The starting design is an 85-residue minibinder set against ShcF, a type III chaperone protein from the Pseudomonas syringae group. All structures and binding outcomes described here are computational predictions from a model, not experimental measurements.

Target sequence: MKNSFDLLVDGLAKDYSMPNLPNKKHDNEVYCFTFQSGLEVKIYQDDCRWVHFAATIGKLQDASNDTLSHALQLNNFSLGKPFFTFGMNEEKVGVLHTRIPLIEMNAVEMRKVFEDLLDVAGGIKATFKLS

Starting binder sequence: GNYMTIFLKTAQGDNIEVPLDFFKEGDEEMVRVEIRNETKDRSAVVTASRDDEEKIRDFLEDFFDENGLSDENFLESILRNAVKR

A model of the two together, with the target as the first chain:
């Protein structure tokens, strides 16, 4: 059975290729949107009813210290909303992440967060030339 | 097990859906990779060890070739999520 989170993802998917999502088989399904640029955006709900958006951007394994220092500066305090954090996973891949309470989400906000994430992730990918 | 669905739209405008179903057989980490071209109503499935990158890659390449798909970033994205590091 689709819950309110799944319906929000359905609406987003229609904007980005998929008129119908498959029937949900698991309570904790991860939705992954993949782009020709190589960008991936994963969207999922945690146990506390927060919606997570995580964009995997590219490998940082060979990044210089200057590049890594600049990437850390992206986490400086901002009054912008949503607040994105940029980090590196265990595989040395750059990940741009935010989370928002499901209760604050609607179709308009879901699309805005997703598009803002794509814009910021694309900028990081271009600036640091990640692949 | 865990479940992920990958969505992508090709340069030709085709809608591709890739359900990944992760499970274990004993100590072996396994994945069932289904790839569906929703636009052309074509699909294929493979079940493989998550350690067997070559088997999964060959499966994806065959599907891409059969469907006229050439998007290397899409293939690598699917492979990266299906294969264990």
């Amino acid at each position: 059975m689709k819950n309110s989170f799944d319906l929000l993802v359905d609406g987003l998917a229609k904007d980005y290729s998929m008129p119908n999502l498959p029937n949900k088989k698991h309570d904790n399904e991860v939705y992954c949107f993949t782009f020709q640029s190589g960008l991936e955006v994963k969207i999922y709900q945690d146990d506390c009813r927060w919606v997570h958006f995580a964009a995997t951007i590219g490998k940082l394994q060979d990044a210089s210290n200057d590049t890594l220092s600049h990437a850390l500066q992206l986490n400086n305090f901002s009054l912008g909303k949503p607040f994105f954090t940029f980090g590196m996973n265990e595989e040395k891949v750059g990940v741009l992440h935010t989370r928002i309470p499901l209760i604050e989400m609607n179709a308009v906000e879901m699309r805005k967060v997703f598009e803002d994430l794509l814009d910021v992730a694309g900028g990081i990918k271009a600036t640091f030339k990640l692949s | 097990g865990n479940y992920m669905t990958i969505f992508l739209k090709t340069a030709q405008g085709d809608n591709i859906e890739v359900p990944l179903d992760f499970f274990k057989e004993g100590d072996e980490e396994m994945v069932r990779v289904e790839i569906r071209n929703e636009t052309k109503d074509r699909s294929a499935v493979v079940t493989a060890s998550r350690d067997d990158e070559e088997k999964i890659r060959d499966f994806l390449e065959d599907f891409f070739d059969e469907n006229g798909l050439s998007d290397e970033n899409f293939l690598e994205s699917i492979l990266r999520n299906a294969v264990k590091r």

The binder's first strand pairs with a target strand, with binder Tyr3, Thr5 and Phe7 making backbone hydrogen bonds along target Val30, Cys32 and Thr34. The Phe7 side chain sits among target Met18, Leu21, Tyr31 and Phe33. Alongside, the binder's second helix brings Asn73 and Phe74 to the target stretch from Thr34 to Gly38, and Ser77, Arg80 and Asn81 to target Glu40. Mutations always refer to the binder, and each design is built on the running best and compared with it.

The first design, R85Y, makes no real difference to the calculation, and the starting design stays as the running best. Arg85, at the binder's C-terminus, forms a salt bridge with target Glu91, whereas the uncharged tyrosine only grazes that residue. The bridge appears to be worth little, as is common for ion pairs at a flexible chain end.

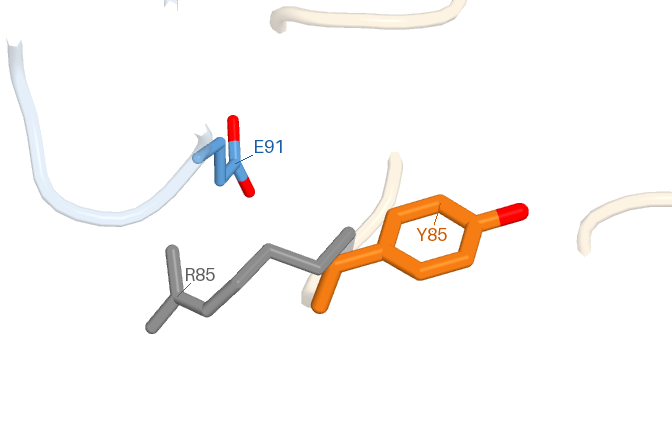
R85Y beside target Glu91, with the old side chain in gray, the new one in orange and target residues in blue. In every panel, a dashed line is a polar contact in that particular model; the text follows the consensus of the predictions, so the two can differ.

E17I is favored by the calculation and becomes the running best. In the binder's second strand, Glu17 lies against target Pro22, while Ile17 rests on target Pro19. Proline rings offer a nonpolar surface with no charge to complement a carboxylate, so a hydrophobic side chain is plausibly the better neighbor. Isoleucine also suits a strand. The gain comes even though the Arg85 salt bridge to target Glu91 disappears.

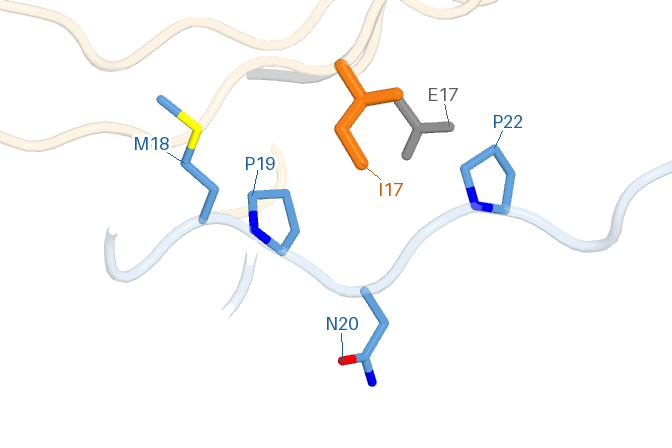
E17I with target Met18, Pro19, Asn20 and Pro22.

The calculation favors F7I, which is carried forward. Like the phenylalanine, Ile7 touches target Met18, Leu21, Tyr31 and Phe33 and keeps the backbone hydrogen bonds to target Cys32 and Thr34. With the partners unchanged, the contacts do not explain the gain. A smaller, β-branched side chain may fit this hydrophobic patch more comfortably or steady the paired strand.

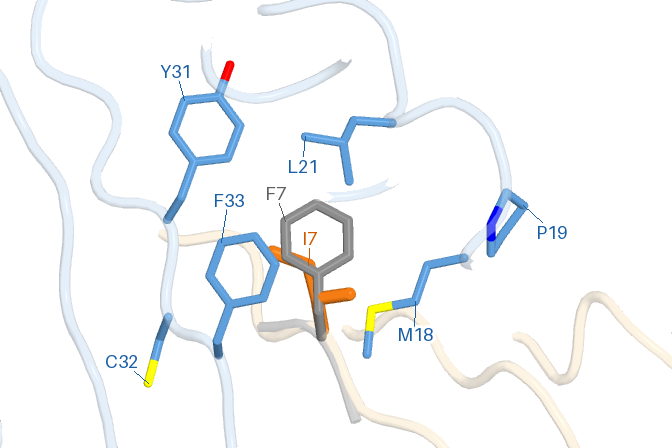
F7I among target Met18, Pro19, Leu21, Tyr31, Cys32 and Phe33.

L8F, N15P and E38H together are favored, and all three enter the running best. Phe8 lies on target Thr34, as the leucine did. Pro15 stays against target Met18 and Pro19 but gives up the asparagine's hydrogen bond to the backbone of target Ser17. His38, in a binder loop, replaces an acid next to target Pro19. Elsewhere, binder Tyr3 reaches target Lys24 and binder Asp71 gains a hydrogen bond to target Gln36. Less polar surroundings for the target's Met18 and Pro19 may help, but no single mutation can be credited.

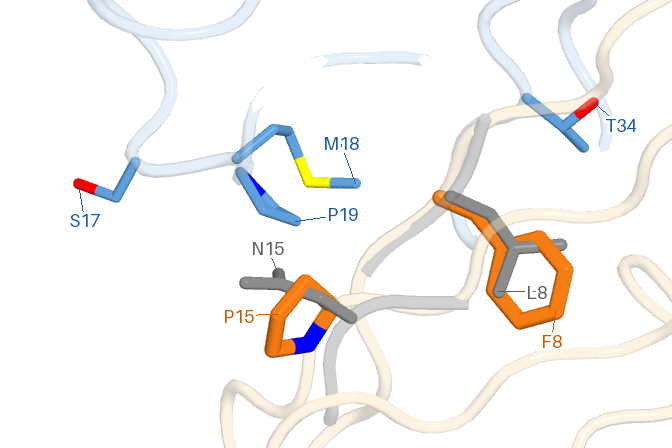
N15P and L8F with target Ser17, Met18, Pro19 and Thr34.

S77D is strongly disfavored. Ser77, on the binder's second helix, hydrogen bonds to both Thr34 and Glu40 of the target. Aspartate keeps the bond to Thr34 but puts a negative charge beside Glu40, so repulsion probably replaces a useful hydrogen bond. Nearby, binder Asp71 loses its bond to target Gln36, and binder Asn73 lets go of target Ser37.

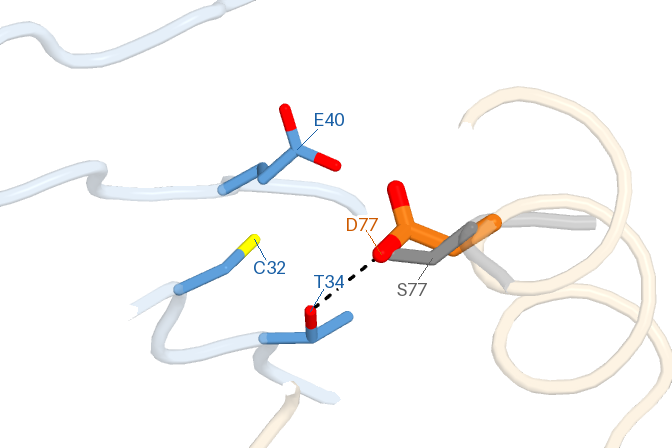
S77D with target Cys32, Thr34 and Glu40.

The combination of K9R, P19Q and D71T is disfavored by the calculation. Arg9 keeps the lysine's contact with target Met18 and adds a hydrogen bond to the backbone of target Ser17. The binder's own Pro19 touches target Lys24, while its glutamine replacement meets target Pro22. Thr71 hardly reaches target Gln36, losing the aspartate's hydrogen bond. That lost bond or the removal of a rigid proline could be responsible, but this design cannot separate them.

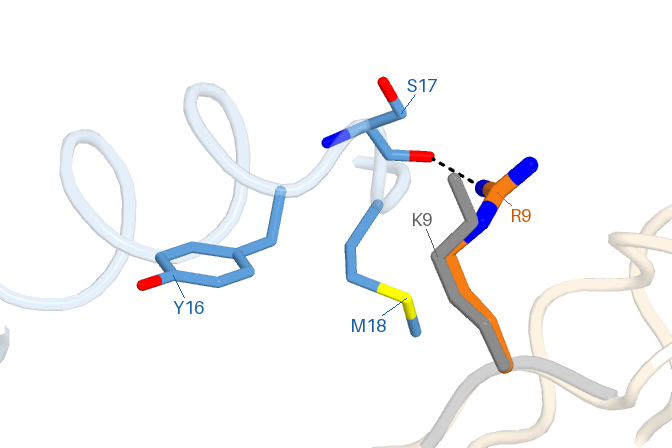
K9R with target Tyr16, Ser17 and Met18.

With F74E, the design is heavily disfavored. Phe74 lays its ring across target Thr34, Phe35 and Gln36, whereas the glutamate finds no lasting contact. The binder shifts on the target, and its first strand loses the contacts of Tyr3, Met4 and Ile7 with target Lys24, Cys32 and Tyr31, respectively. The ring seems to help position the whole binder, a job poorly suited to a charged side chain that prefers water.

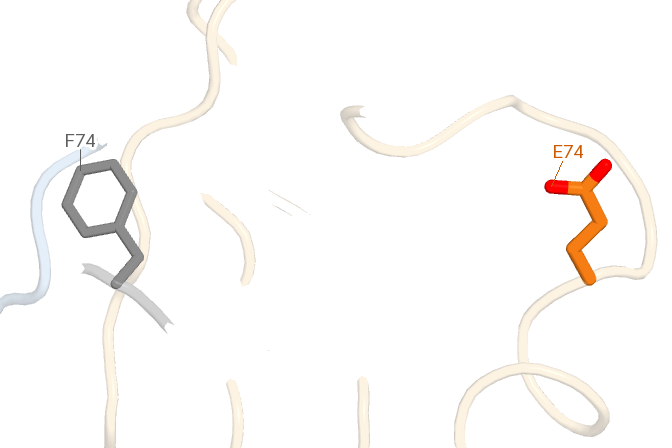
F74E, with the old binder laid onto the new pose and no target residue close enough to be drawn.

F74Y comes out level with the running best and is not kept. Tyrosine covers the same target residues, Thr34, Phe35 and Gln36, and adds a hydrogen bond to the Gln36 backbone. Taken with the glutamate result, this suggests that the aromatic ring is what matters. The new bond may only repay the cost of taking the hydroxyl out of water.

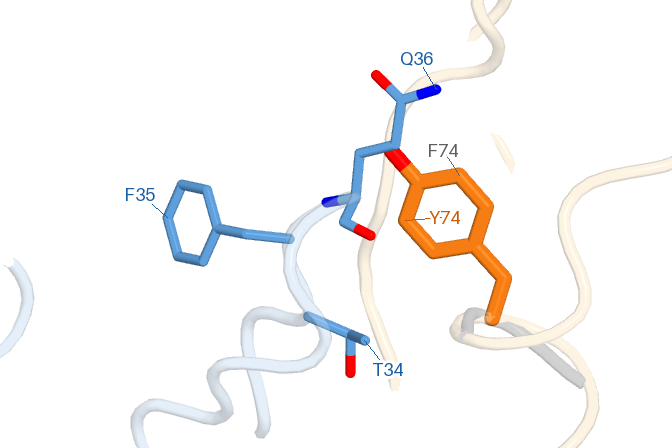
F74Y with target Thr34, Phe35 and Gln36.

Next, S70D is favored and becomes the running best. Neither serine nor aspartate at this loop position makes sustained contact with the target, so the effect is presumably indirect, perhaps through the shape of the loop before the second helix. Elsewhere, binder Asp21 gains a salt bridge to target Lys25 and a hydrogen bond to target His26, while binder Ile6 leaves target Cys32. The contacts do not show how the mutation brings this about.

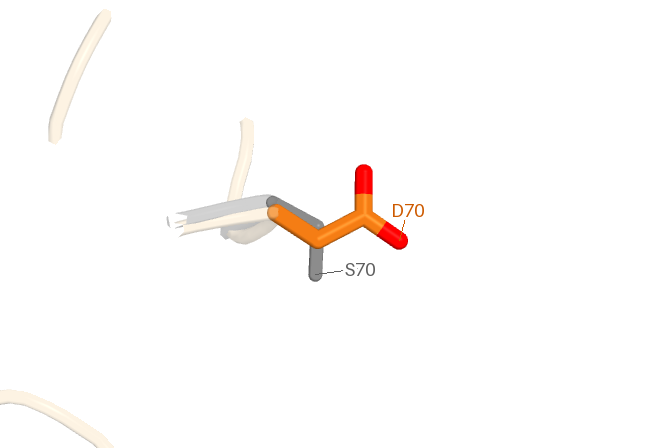
S70D, with no target residue close enough to be drawn.

The calculation disfavors G1M, Y3F and I7F as a set. Met1 settles on target Val30, where the glycine only brushed target His26 and Asn28. Phe3 lacks the tyrosine's contact with target His26 and its backbone bond to target Asn28, and Phe7 has the same partners as Ile7. In the binder's second strand, Ile17 loses a contact it has by now made with target Pro22, and Asp21 loses target Lys25 and His26. The reversal at position 7 is a reasonable suspect, given the earlier preference for isoleucine, but it is not isolated here.

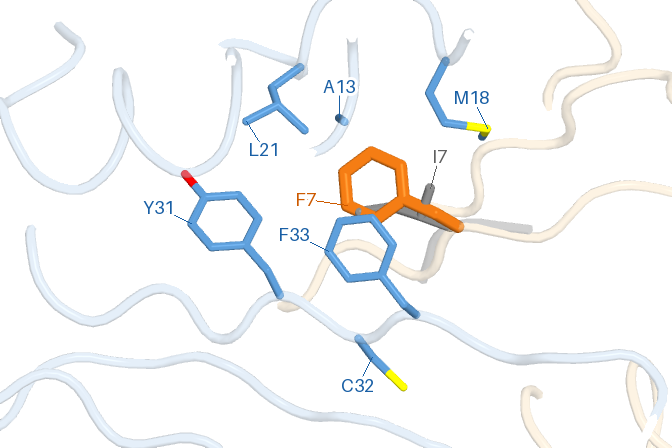
I7F with target Ala13, Met18, Leu21, Tyr31, Cys32 and Phe33.

N81L is disfavored by a wide margin. Asn81, on the second helix, hydrogen bonds to target Glu40 and Lys42, which suits an amide that can both donate and accept. Leucine can do neither and leans on target Cys32, probably leaving the charged groups less well satisfied. Binder Phe8 and Lys9 pick up contacts around target Gln36, but binder Phe74 comes off target Thr34 and Phe35, and binder Asp71 loses its bond to Gln36.

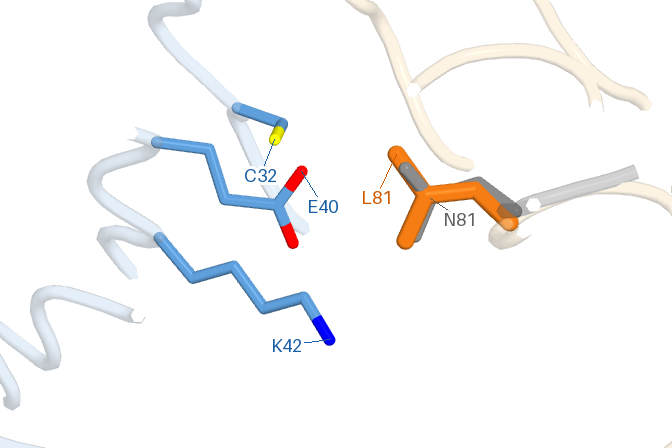
N81L with target Cys32, Glu40 and Lys42.

N81Q is disfavored too, though less severely. Glutamine keeps the hydrogen bonds to target Glu40 and Lys42 but is longer by a methylene group. Binder Asn73 loses its bond to the target Ser37 backbone, and binder Asp21 its salt bridge to target Lys25. Making room for the longer amide may nudge the binder, which would mean that this position needs asparagine's reach as well as its polarity.

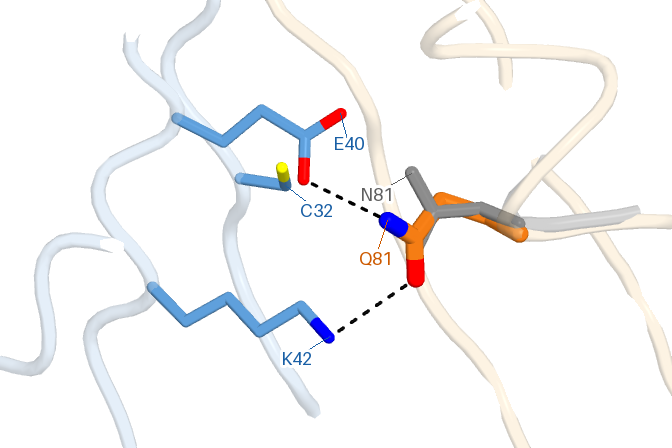
N81Q with target Cys32, Glu40 and Lys42.

Y3F, K9R and E66D together are neither favored nor disfavored, so the running best stands. Phe3 again loses target His26 and Asn28. Arg9 keeps only target Met18, whereas Lys9 here also touches target Ser17 and hydrogen bonds to the target Tyr16 backbone. Position 66, in the first helix, stays clear of the target with either acid. The binder Asp21 salt bridge also goes. Unless effects cancel, these contacts count for little, and Y3F and K9R are unlikely to explain the earlier setbacks that included them.

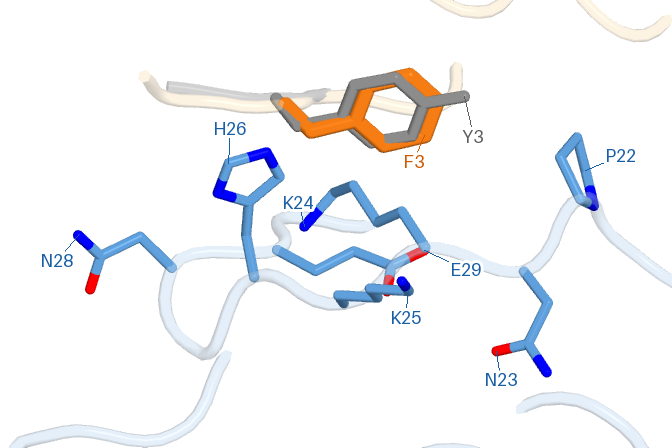
Y3F with the target loop from Pro22 to His26, plus Asn28 and Glu29.

The design carrying M4S, N73D and K84E is strongly disfavored. Ser4 keeps target Val30 but loses the methionine's contact with target Cys32. Asp73 stays by target Gly38 without the asparagine's hydrogen bonds to the backbone of target Gln36 and Ser37, as expected of a carboxylate that cannot donate them. Glu84 replaces a lysine that had no lasting contact and brings negative charge close to target Glu91. Binder Asp71 and Ser77 also lose contacts. Any of the three mutations could contribute.

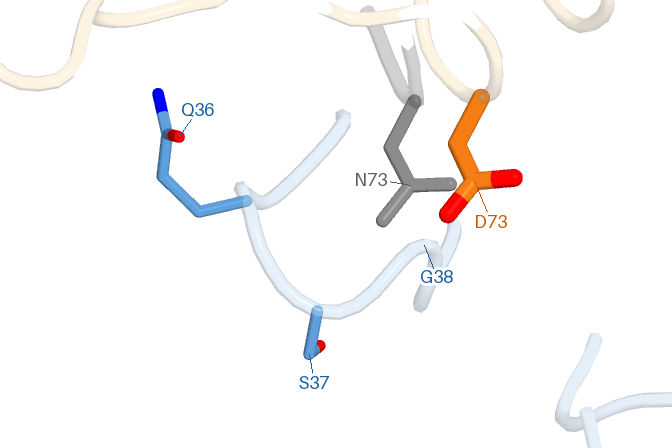
N73D with target Gln36, Ser37 and Gly38.

For Y3W the calculation shows no preference, and Tyr3 stays. The larger ring keeps target Lys24, His26 and Glu29, adds target Lys25 and hydrogen bonds to Glu29, while the backbone bond to target Asn28 is lost. This edge of the interface seems to accept different aromatic rings without rewarding extra size.

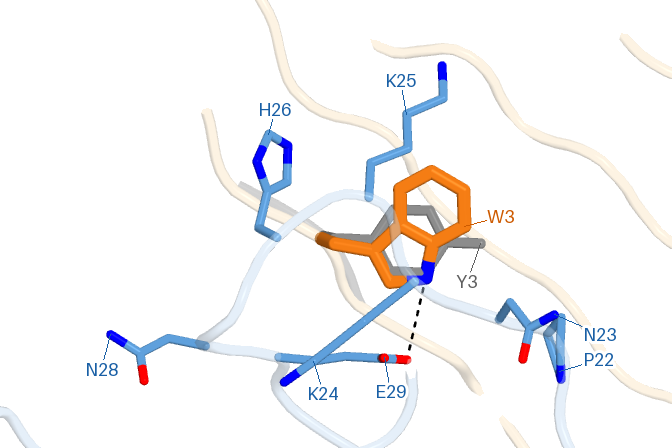
Y3W with the target loop from Pro22 to His26, plus Asn28 and Glu29.

Combining M4L, H38M and N73Y gives a design that the calculation sharply disfavors. Leu4 touches target Val30 but not Cys32, and Met38 rests on target Pro19 as the histidine did. Tyr73 remains by target Gly38 but makes no bonds to the Gln36 and Ser37 backbone. Binder Thr5 and Ile17 also lose contacts with the target's prolines, and the Asp21 salt bridge breaks. Both designs that replace Met4 and Asn73 fare badly and lose the same contacts at those positions, but neither shows which residue matters more.

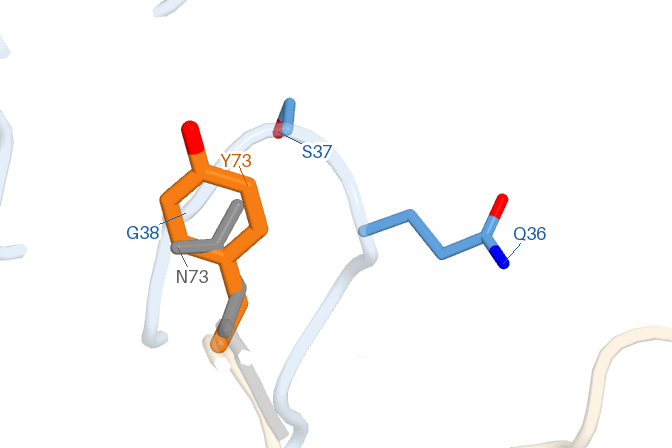
N73Y with target Gln36, Ser37 and Gly38.

I7F on its own is disfavored. The ring keeps all of the isoleucine's partners and even reaches target Ala13, yet binder Ile17 loses target Pro22 and binder Asp21 loses its salt bridge to target Lys25. The extra bulk may hold this target loop away from the binder's second strand. The result agrees with the earlier gain from F7I, and could account for the setback when I7F came with G1M and Y3F.

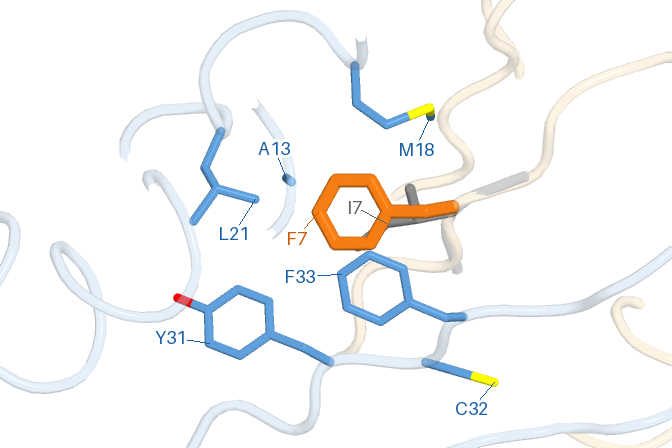
I7F with target Ala13, Met18, Leu21, Tyr31, Cys32 and Phe33.

The best design overall is the one reached with S70D, which also carries F7I, L8F, N15P, E17I and E38H. The calculation strongly favors it over the starting design, and its interface is predicted with confidence.

Final binder sequence: GNYMTIIFKTAQGDPIIVPLDFFKEGDEEMVRVEIRNHTKDRSAVVTASRDDEEKIRDFLEDFFDENGLDDENFLESILRNAVKR

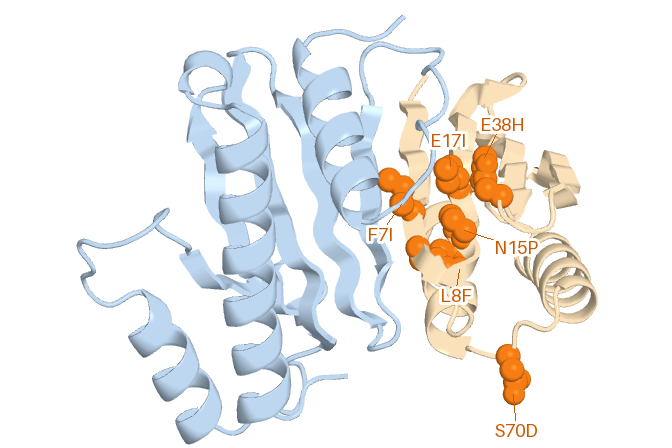
The final complex, with the target in pale blue, the binder in pale orange and the side chains that differ from the start as orange spheres.

Against ShcF, the predictions favor a binder that pairs a strand with target Val30 to Thr34 and sets a helix beside it. On the strand, binder position 7 does better with a compact, branched hydrophobe than with phenylalanine in the patch formed by target Met18, Leu21, Tyr31 and Phe33. Position 17 prefers isoleucine to glutamate beside target Pro19 and Pro22. Phe8, Pro15 and His38 are supported as a group, and Asp70 appears to help indirectly.

On the helix, the predictions favor an aromatic ring at position 74 over target Thr34 to Gln36, with small, neutral hydrogen-bonding residues, Ser77 and Asn81, facing target Glu40 and Lys42. Met4 and Asn73 are worth keeping, although they are only tested together, while positions 3 and 85 appear tolerant. The changes to avoid are an acid at 74 or 77, a hydrophobic or longer side chain at 81, and added bulk at 7.